# Nanobody variants against bacterial NADH-quinone oxidoreductase subunit C

The target, bacterial NADH-quinone oxidoreductase subunit C: MPQLSAEELRTRMRRDLPGAVLEAAPLQIVPPAHGSKGPFVTPDVLVEPTRLLDAALYLRDQVGYTYLSDIAVVDYLTDNLLEVVYRFYHLDGGPSLALKVRLSRENPELPSLTPHWPGANFHEREAYDLYGVVFTGHPFLRRIYMWDEFEGFPMRKDFPKQGDKYIGAEE

The starting nanobody, numbered sequentially rather than by an antibody scheme: QLQLVESGGGLVQAGGSMRLSCAASRNTDRMKMGWHRQAPGKQRELVAKIFLNVAGYADSVKGRFTISRDNTKNTVYLQMNSLKVEDTAVYYCAARDPRIDITYWGQGTQVTVSS

Predicted complex (target, then binder):
Amino acid sequence: MPQLSAEELRTRMRRDLPGAVLEAAPLQIVPPAHGSKGPFVTPDVLVEPTRLLDAALYLRDQVGYTYLSDIAVVDYLTDNLLEVVYRFYHLDGGPSLALKVRLSRENPELPSLTPHWPGANFHEREAYDLYGVVFTGHPFLRRIYMWDEFEGFPMRKDFPKQGDKYIGAEE
Amino acid sequence: QLQLVESGGGLVQAGGSMRLSCAASRNTDRMKMGWHRQAPGKQRELVAKIFLNVAGYADSVKGRFTISRDNTKNTVYLQMNSLKVEDTAVYYCAARDPRIDITYWGQGTQVTVSS
């Protein structure tokens, strides 16, 4: 089982998945001033959105990150992007890996991981329902928290607060 | 197990106001919360629902009732204004987690609106 540092993992992925790993974000995560936090720092890998499935399968099949525990979305409104974070755990245990993609807030679209990780199903539906990320190839991509007629995505940072302004269908 | 306890019901004159509370025994932030009511001889009906801070209302109460939540107290509220005799019912708090398809209900609190 590989005992790769975050930099070693990214270097290996750049070699084996040319064009998938994006340079800027992963290199900014390992500052020397945080060396004392090394054992608790989760390695992350930023990838091109169209290469998400390739990267996830590589991490599963070649490196041993077999368990997808959750999918989270971060709305970077001021940067006009959504970041989707896939949390994987290694089959031998240890700290999680954060596999990240960054999307335009206007047309956020990713390939679904559900065909390869059935446990992703409701996580992808949750991200769709609350943030508006479309997961292509998902077997049944429908809202689970908001009602069918509801307009908008309530977890986005520019969604109106209740009492100030209400957007969407009322029931 | 999740326990829901309603309070705040009672007798009120038509045109009056009343606030119901629903205290949860644990965190409900990721649950769909709501208020239902059942008048004598009628089916239980949805009155108001809330997820995060997005609320929805039945047509019969829109503009008169307001649902809200306080996550620090694990409590959901129903503010009822401009009460009518036809609002007389037992009011039930509900919490639903759609991922496991379980709905939890409170015991209900009686609201009686007299003319």

Every structure and binding outcome here is computed, not measured.

Variant 1. R99K edits CDR3 of the starting nanobody, the initial working design, where Arg99 only grazes the target's Phe122, His123 and Tyr145. The edit is predicted to be neutral for binding and is not kept. Lys99 forms a salt bridge with target Glu126 and the pose shifts. Binder Arg30 pairs with that glutamate in the working design, so a second positive partner may add little.

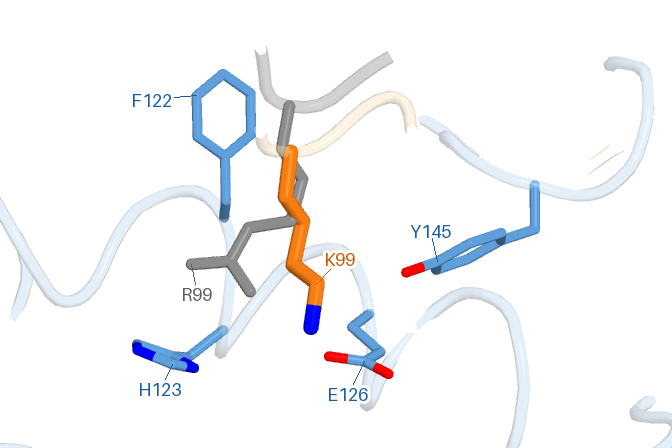
R99K beside target Phe122, His123, Glu126 and Tyr145, with the old side chain gray, the new one orange and target residues blue. Each close-up shows one of several predicted models, with close polar atoms joined by dashes; the description keeps to bonds found in a majority of the models.

Variant 2. L52W enlarges CDR2's Leu52, which rests against target Met155. Relative to the working design, it weakens the predicted association, and Leu52 stays. No reliable pose emerges, so the cause is uncertain; the rigid indole may be too large for a space that accommodates leucine.

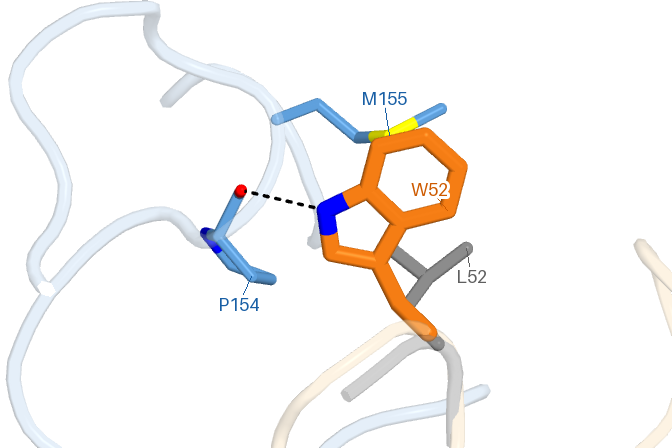
L52W with target Pro154 and Met155.

Variant 3. V54H replaces CDR2's Val54, which lies against the target's Trp147 and Phe150. Predicted binding holds steady, and Val54 remains. In a shifted pose, His54 meets target Met146, Phe150, Pro154 and Phe159. These neighbors are nonpolar, so the cost of burying a polar ring may cancel the benefit of its longer reach.

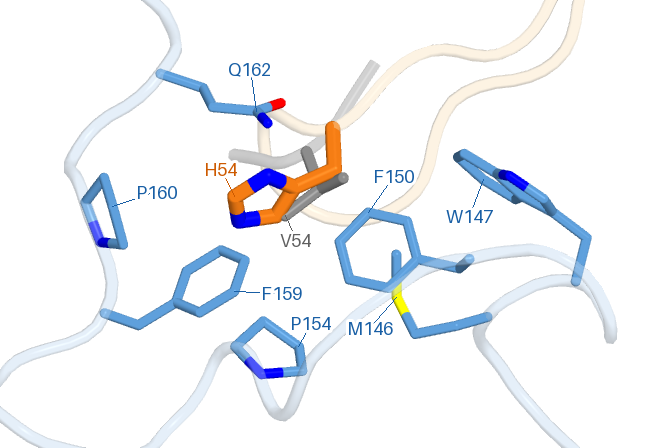
V54H among target Met146, Trp147, Phe150, Pro154 and Phe159.

Variant 4. R30F puts an aromatic ring in CDR1, where Arg30 makes a salt bridge with Glu126 on a target helix. The edit is computed to be unfavorable for binding and is dropped. The nanobody cannot be placed with confidence. Phenylalanine has no charge to offer the carboxylate, which makes the lost ion pair a likely cause.

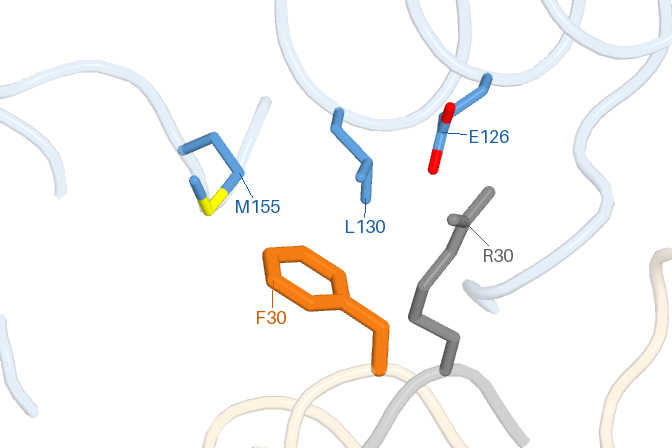
R30F near target Glu126, Leu130 and Met155.

Variant 5. R30Y exchanges the same arginine, the partner of target Glu126, for tyrosine. The modelled association is weaker than the working design's, so Arg30 is retained. Again there is no dependable pose. A hydroxyl can donate a hydrogen bond, but the two aromatic edits together suggest that this position needs arginine's charge, its flexible reach, or both.

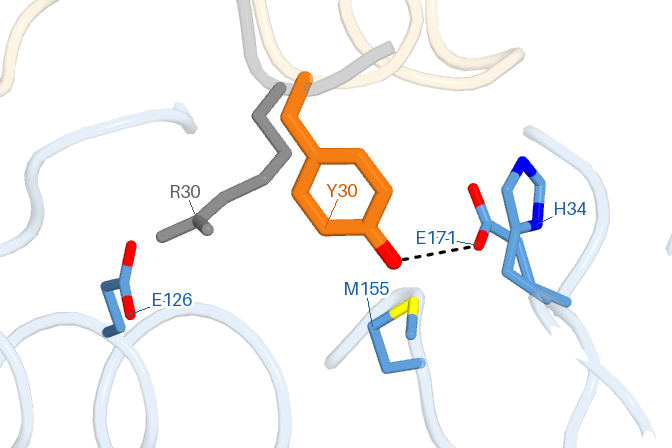
R30Y with target His34, Glu126, Met155 and Glu171.

Variant 6. G56K+R99F changes two binder loops: Gly56 in CDR2 just brushes target Trp147, while Arg99 in CDR3 skims target Phe122, His123 and Tyr145. Predicted binding improves, and this variant becomes the working design. Lys56 lies along target Trp147 and forms a salt bridge with Glu149, and Phe99 settles against target Phe122, His123, Glu126 and Tyr145. Binder Lys49 loses its contact with target Trp147. Both new side chains plausibly fill out loose parts of the interface, and this comparison alone cannot divide the credit.

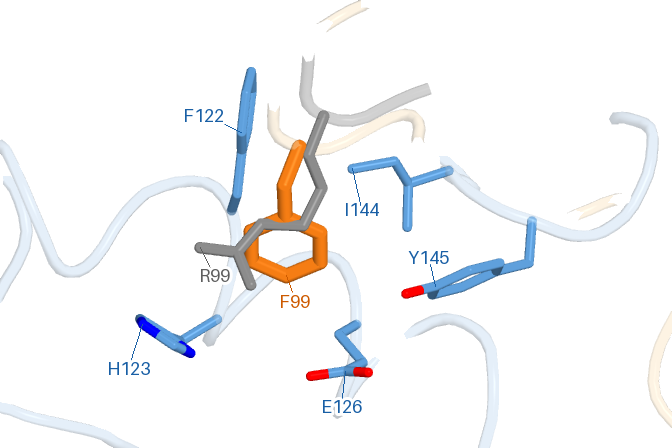
The R99F edit beside target Phe122, His123, Glu126, Ile144 and Tyr145.

Variant 7. V54P replaces Val54, which now contacts the target's Met146, Trp147 and Phe150. The edit is predicted to be strongly unfavorable for binding and is discarded. It yields no trustworthy pose. Proline is nonpolar like valine, but it restricts the backbone and lacks an amide hydrogen, so it may distort the CDR2 loop.

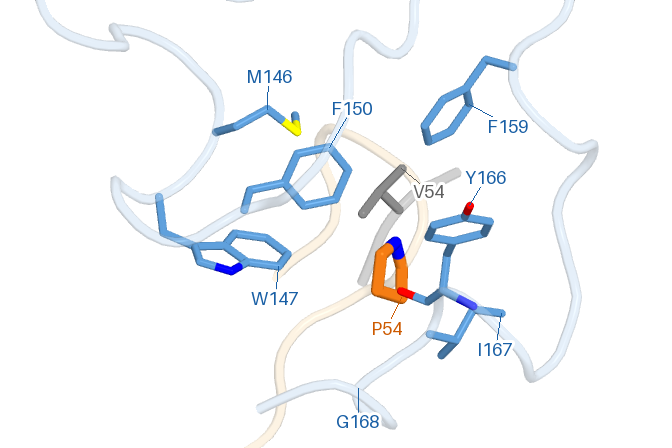
V54P laid onto the earlier design's pose, near target Met146, Trp147, Phe150, Phe159 and Tyr166.

Variant 8. K56I substitutes isoleucine for the lysine that leans on target Trp147 and pairs with Glu149. Relative to the working design, the computed association weakens sharply, and Lys56 stays. The pose is too uncertain to read. Lysine probably suits this spot because its hydrocarbon stem can cover an indole while its charged tip reaches a carboxylate; isoleucine can do only the former.

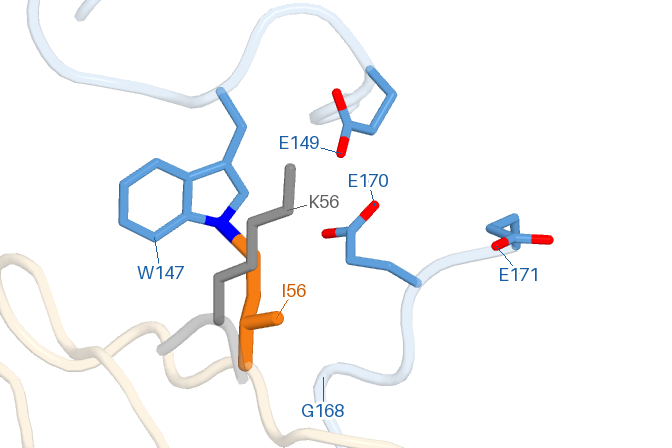
K56I with target Trp147, Glu149, Gly168, Glu170 and Glu171.

Variant 9. K32V shortens CDR1's Lys32, which sits against target Tyr145. Modelled binding improves, and the edit joins the working design. Val32 contacts the same tyrosine, so a change of partners does not explain the gain. A compact nonpolar side chain may cover the ring without the cost of partly burying a charge.

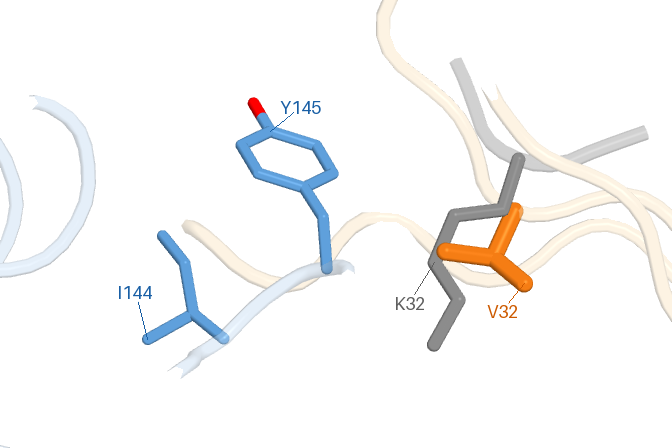
K32V next to target Ile144 and Tyr145.

Variant 10. F99R restores arginine where Phe99 now touches the target's Phe122, Glu126, Ile144 and Tyr145. The edit is roughly neutral for predicted binding, and Phe99 is kept. Arg99 makes only glancing contact with target Phe122 and Tyr145. Since giving up the ring's packing costs so little here, G56K probably supplies most of the gain in variant 6.

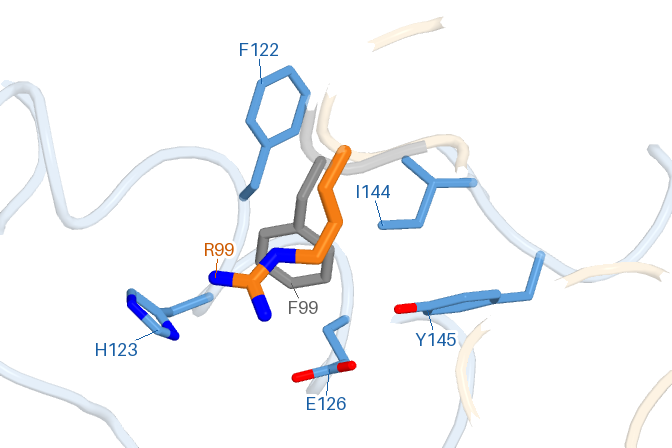
F99R among target Phe122, His123, Glu126, Ile144 and Tyr145.

Variant 11. K56I is applied again, now alongside Val32, with Lys56 still engaging target Trp147 and Glu149. It greatly weakens the predicted association, and the working design is unchanged. In a shifted pose, Ile56 still rests on target Trp147, but the salt bridge is gone. This supports the inference that nonpolar contact alone cannot replace the charge pair, although isoleucine's branched shape may also contribute.

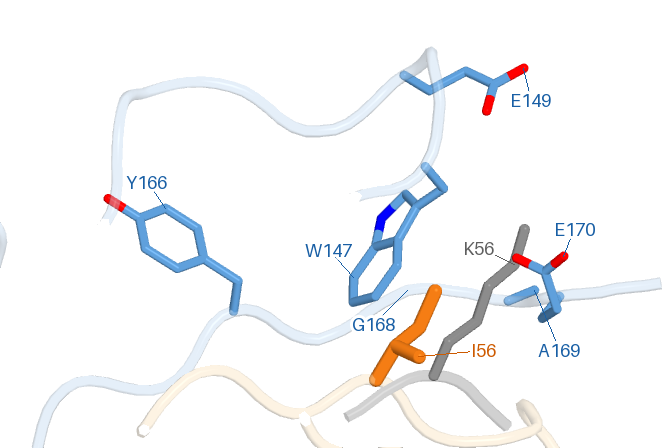
K56I beside target Trp147, Glu149, Tyr166 and Glu170.

Variant 12. V54L adds a carbon to Val54, which contacts target Met146, Trp147 and Phe150. Computed binding improves over the working design, and Leu54 is carried forward. The pose shifts, and leucine nestles among target Met146, Phe150, Pro154 and Phe159. Histidine reaches the same residues in variant 3 without a gain, albeit in an earlier background, which suggests that the extra reach pays off when the side chain is nonpolar.

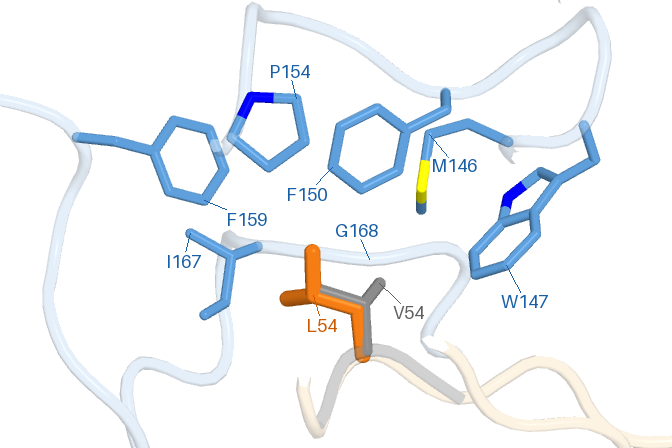
V54L with target Met146, Trp147, Phe150, Pro154 and Phe159.

Variant 13. F99M replaces Phe99, which in the current pose lies against the target's helical residues Phe122, His123 and Glu126. The edit is predicted to be favorable for binding and enters the working design. Met99 keeps those partners and adds target Tyr145, while binder Leu54 gains contact with target Tyr166. Flexible and uncharged, methionine may fit between helix and loop better than a rigid ring or a charged chain does.

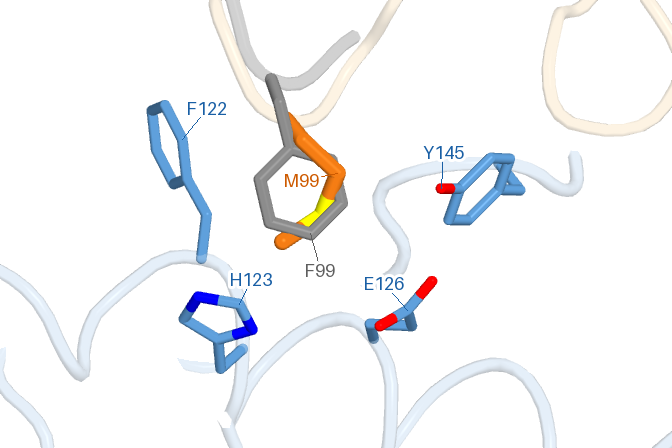
F99M near target Phe122, His123, Glu126 and Tyr145.

Variant 14. A55L enlarges CDR2's Ala55, which is in only faint contact with target Trp147 and Glu170. The modelled association is far weaker than the working design's, so Ala55 stays. Leu55 merely grazes target Trp147 and Lys165, and binder Leu52 loses its contact with target Pro154. The added bulk may disturb the loop's seating, though these small contact changes do not account for so large a drop.

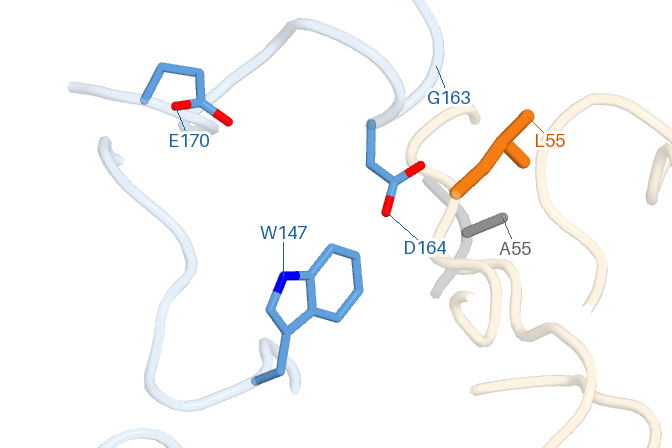
A55L with target Trp147, Gly163, Asp164 and Glu170.

Variant 15. V32L lengthens Val32, which rests on target Tyr145. Predicted binding deteriorates, and the edit is set aside. Leu32 hardly meets the tyrosine, and contacts disappear elsewhere: binder Leu52, Leu54 and Lys62 part from target Pro154, Tyr166 and Glu170, respectively. With valine ahead of both lysine and leucine, a compact shape seems to matter here, beyond simply being nonpolar.

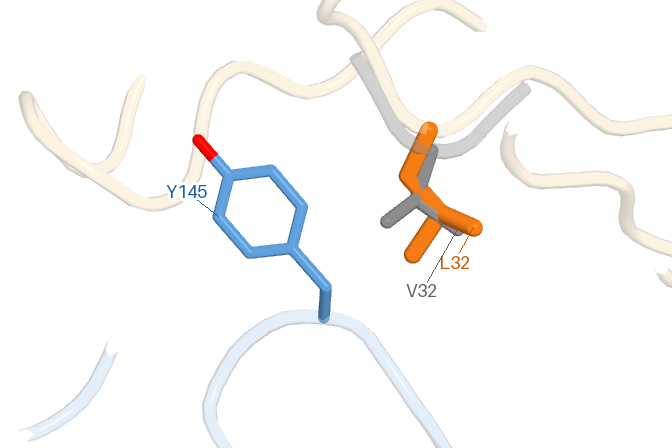
V32L beside target Tyr145.

Variant 16. Y57F removes the hydroxyl from CDR2's Tyr57, a residue that lies against target Glu170 and hydrogen-bonds to it through the backbone. The edit is computed to be neutral for binding, and Tyr57 remains. Phe57 only brushes the glutamate, the hydrogen bond is absent, and binder Leu54 loses contact with target Tyr166. These contacts near the end of the target chain may therefore contribute little.

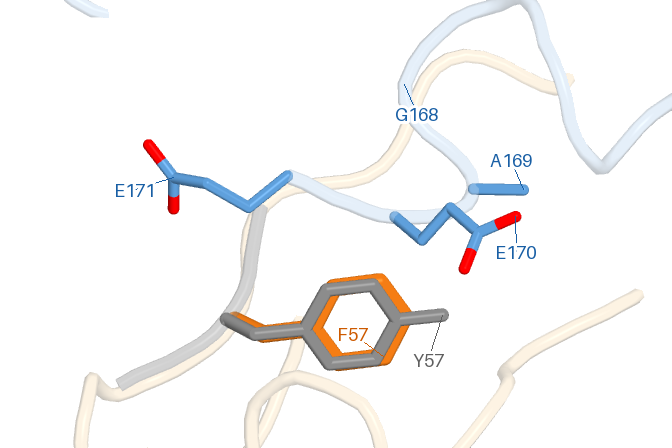
Y57F with target Gly168, Ala169, Glu170 and Glu171.

The best design overall is variant 13, which carries K32V+V54L+G56K+R99M. It is predicted to bind far better than the starting nanobody, and its interface is modelled with confidence.

Its sequence: QLQLVESGGGLVQAGGSMRLSCAASRNTDRMVMGWHRQAPGKQRELVAKIFLNLAKYADSVKGRFTISRDNTKNTVYLQMNSLKVEDTAVYYCAARDPMIDITYWGQGTQVTVSS

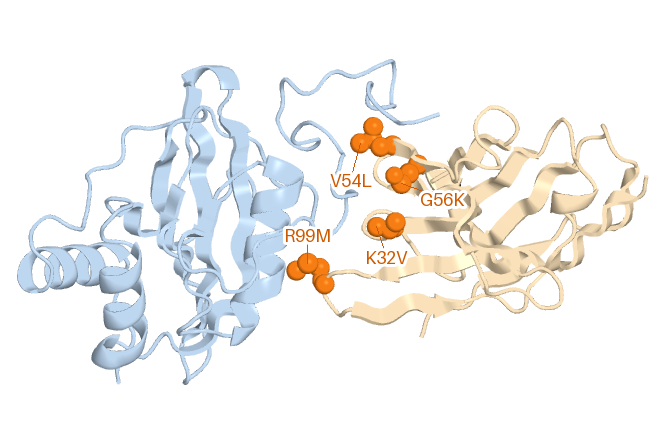
The whole final complex, with the target pale blue, the binder pale orange and the side chains that differ from the start as orange spheres.

Against this target, the predictions favor a nonpolar core supported by positive charges that meet the target's glutamates. CDR2 supplies much of the core: binder Phe51 covers target Leu130, Tyr145 and Met146, binder Leu52 meets target Pro154 and Met155, and binder Leu54 sits among target Met146, Phe150, Pro154, Phe159 and Tyr166. Leucine is the preferred side chain of those tried at both 52 and 54. The charges to keep are binder Arg30, facing target Glu126, and binder Lys56, which lies along target Trp147 and pairs with Glu149.

Around target Tyr145, the predictions favor a compact valine at binder position 32 and a flexible, uncharged methionine at 99. Binder Pro98 also contacts that tyrosine, binder Arg96 hydrogen-bonds to the backbone of target Ile144, and binder Lys49 and Lys62 touch target Trp147 and Glu170, respectively. Like Phe51, these residues are never edited, so their importance is untested.

The models disfavor aromatic replacements for binder Arg30, isoleucine in place of Lys56, proline at 54, and added bulk in the form of tryptophan at 52 or leucine at 32 or 55. The largest predicted losses all fall at binder positions 54 to 56, where the favored pattern is a leucine, a small residue and a lysine.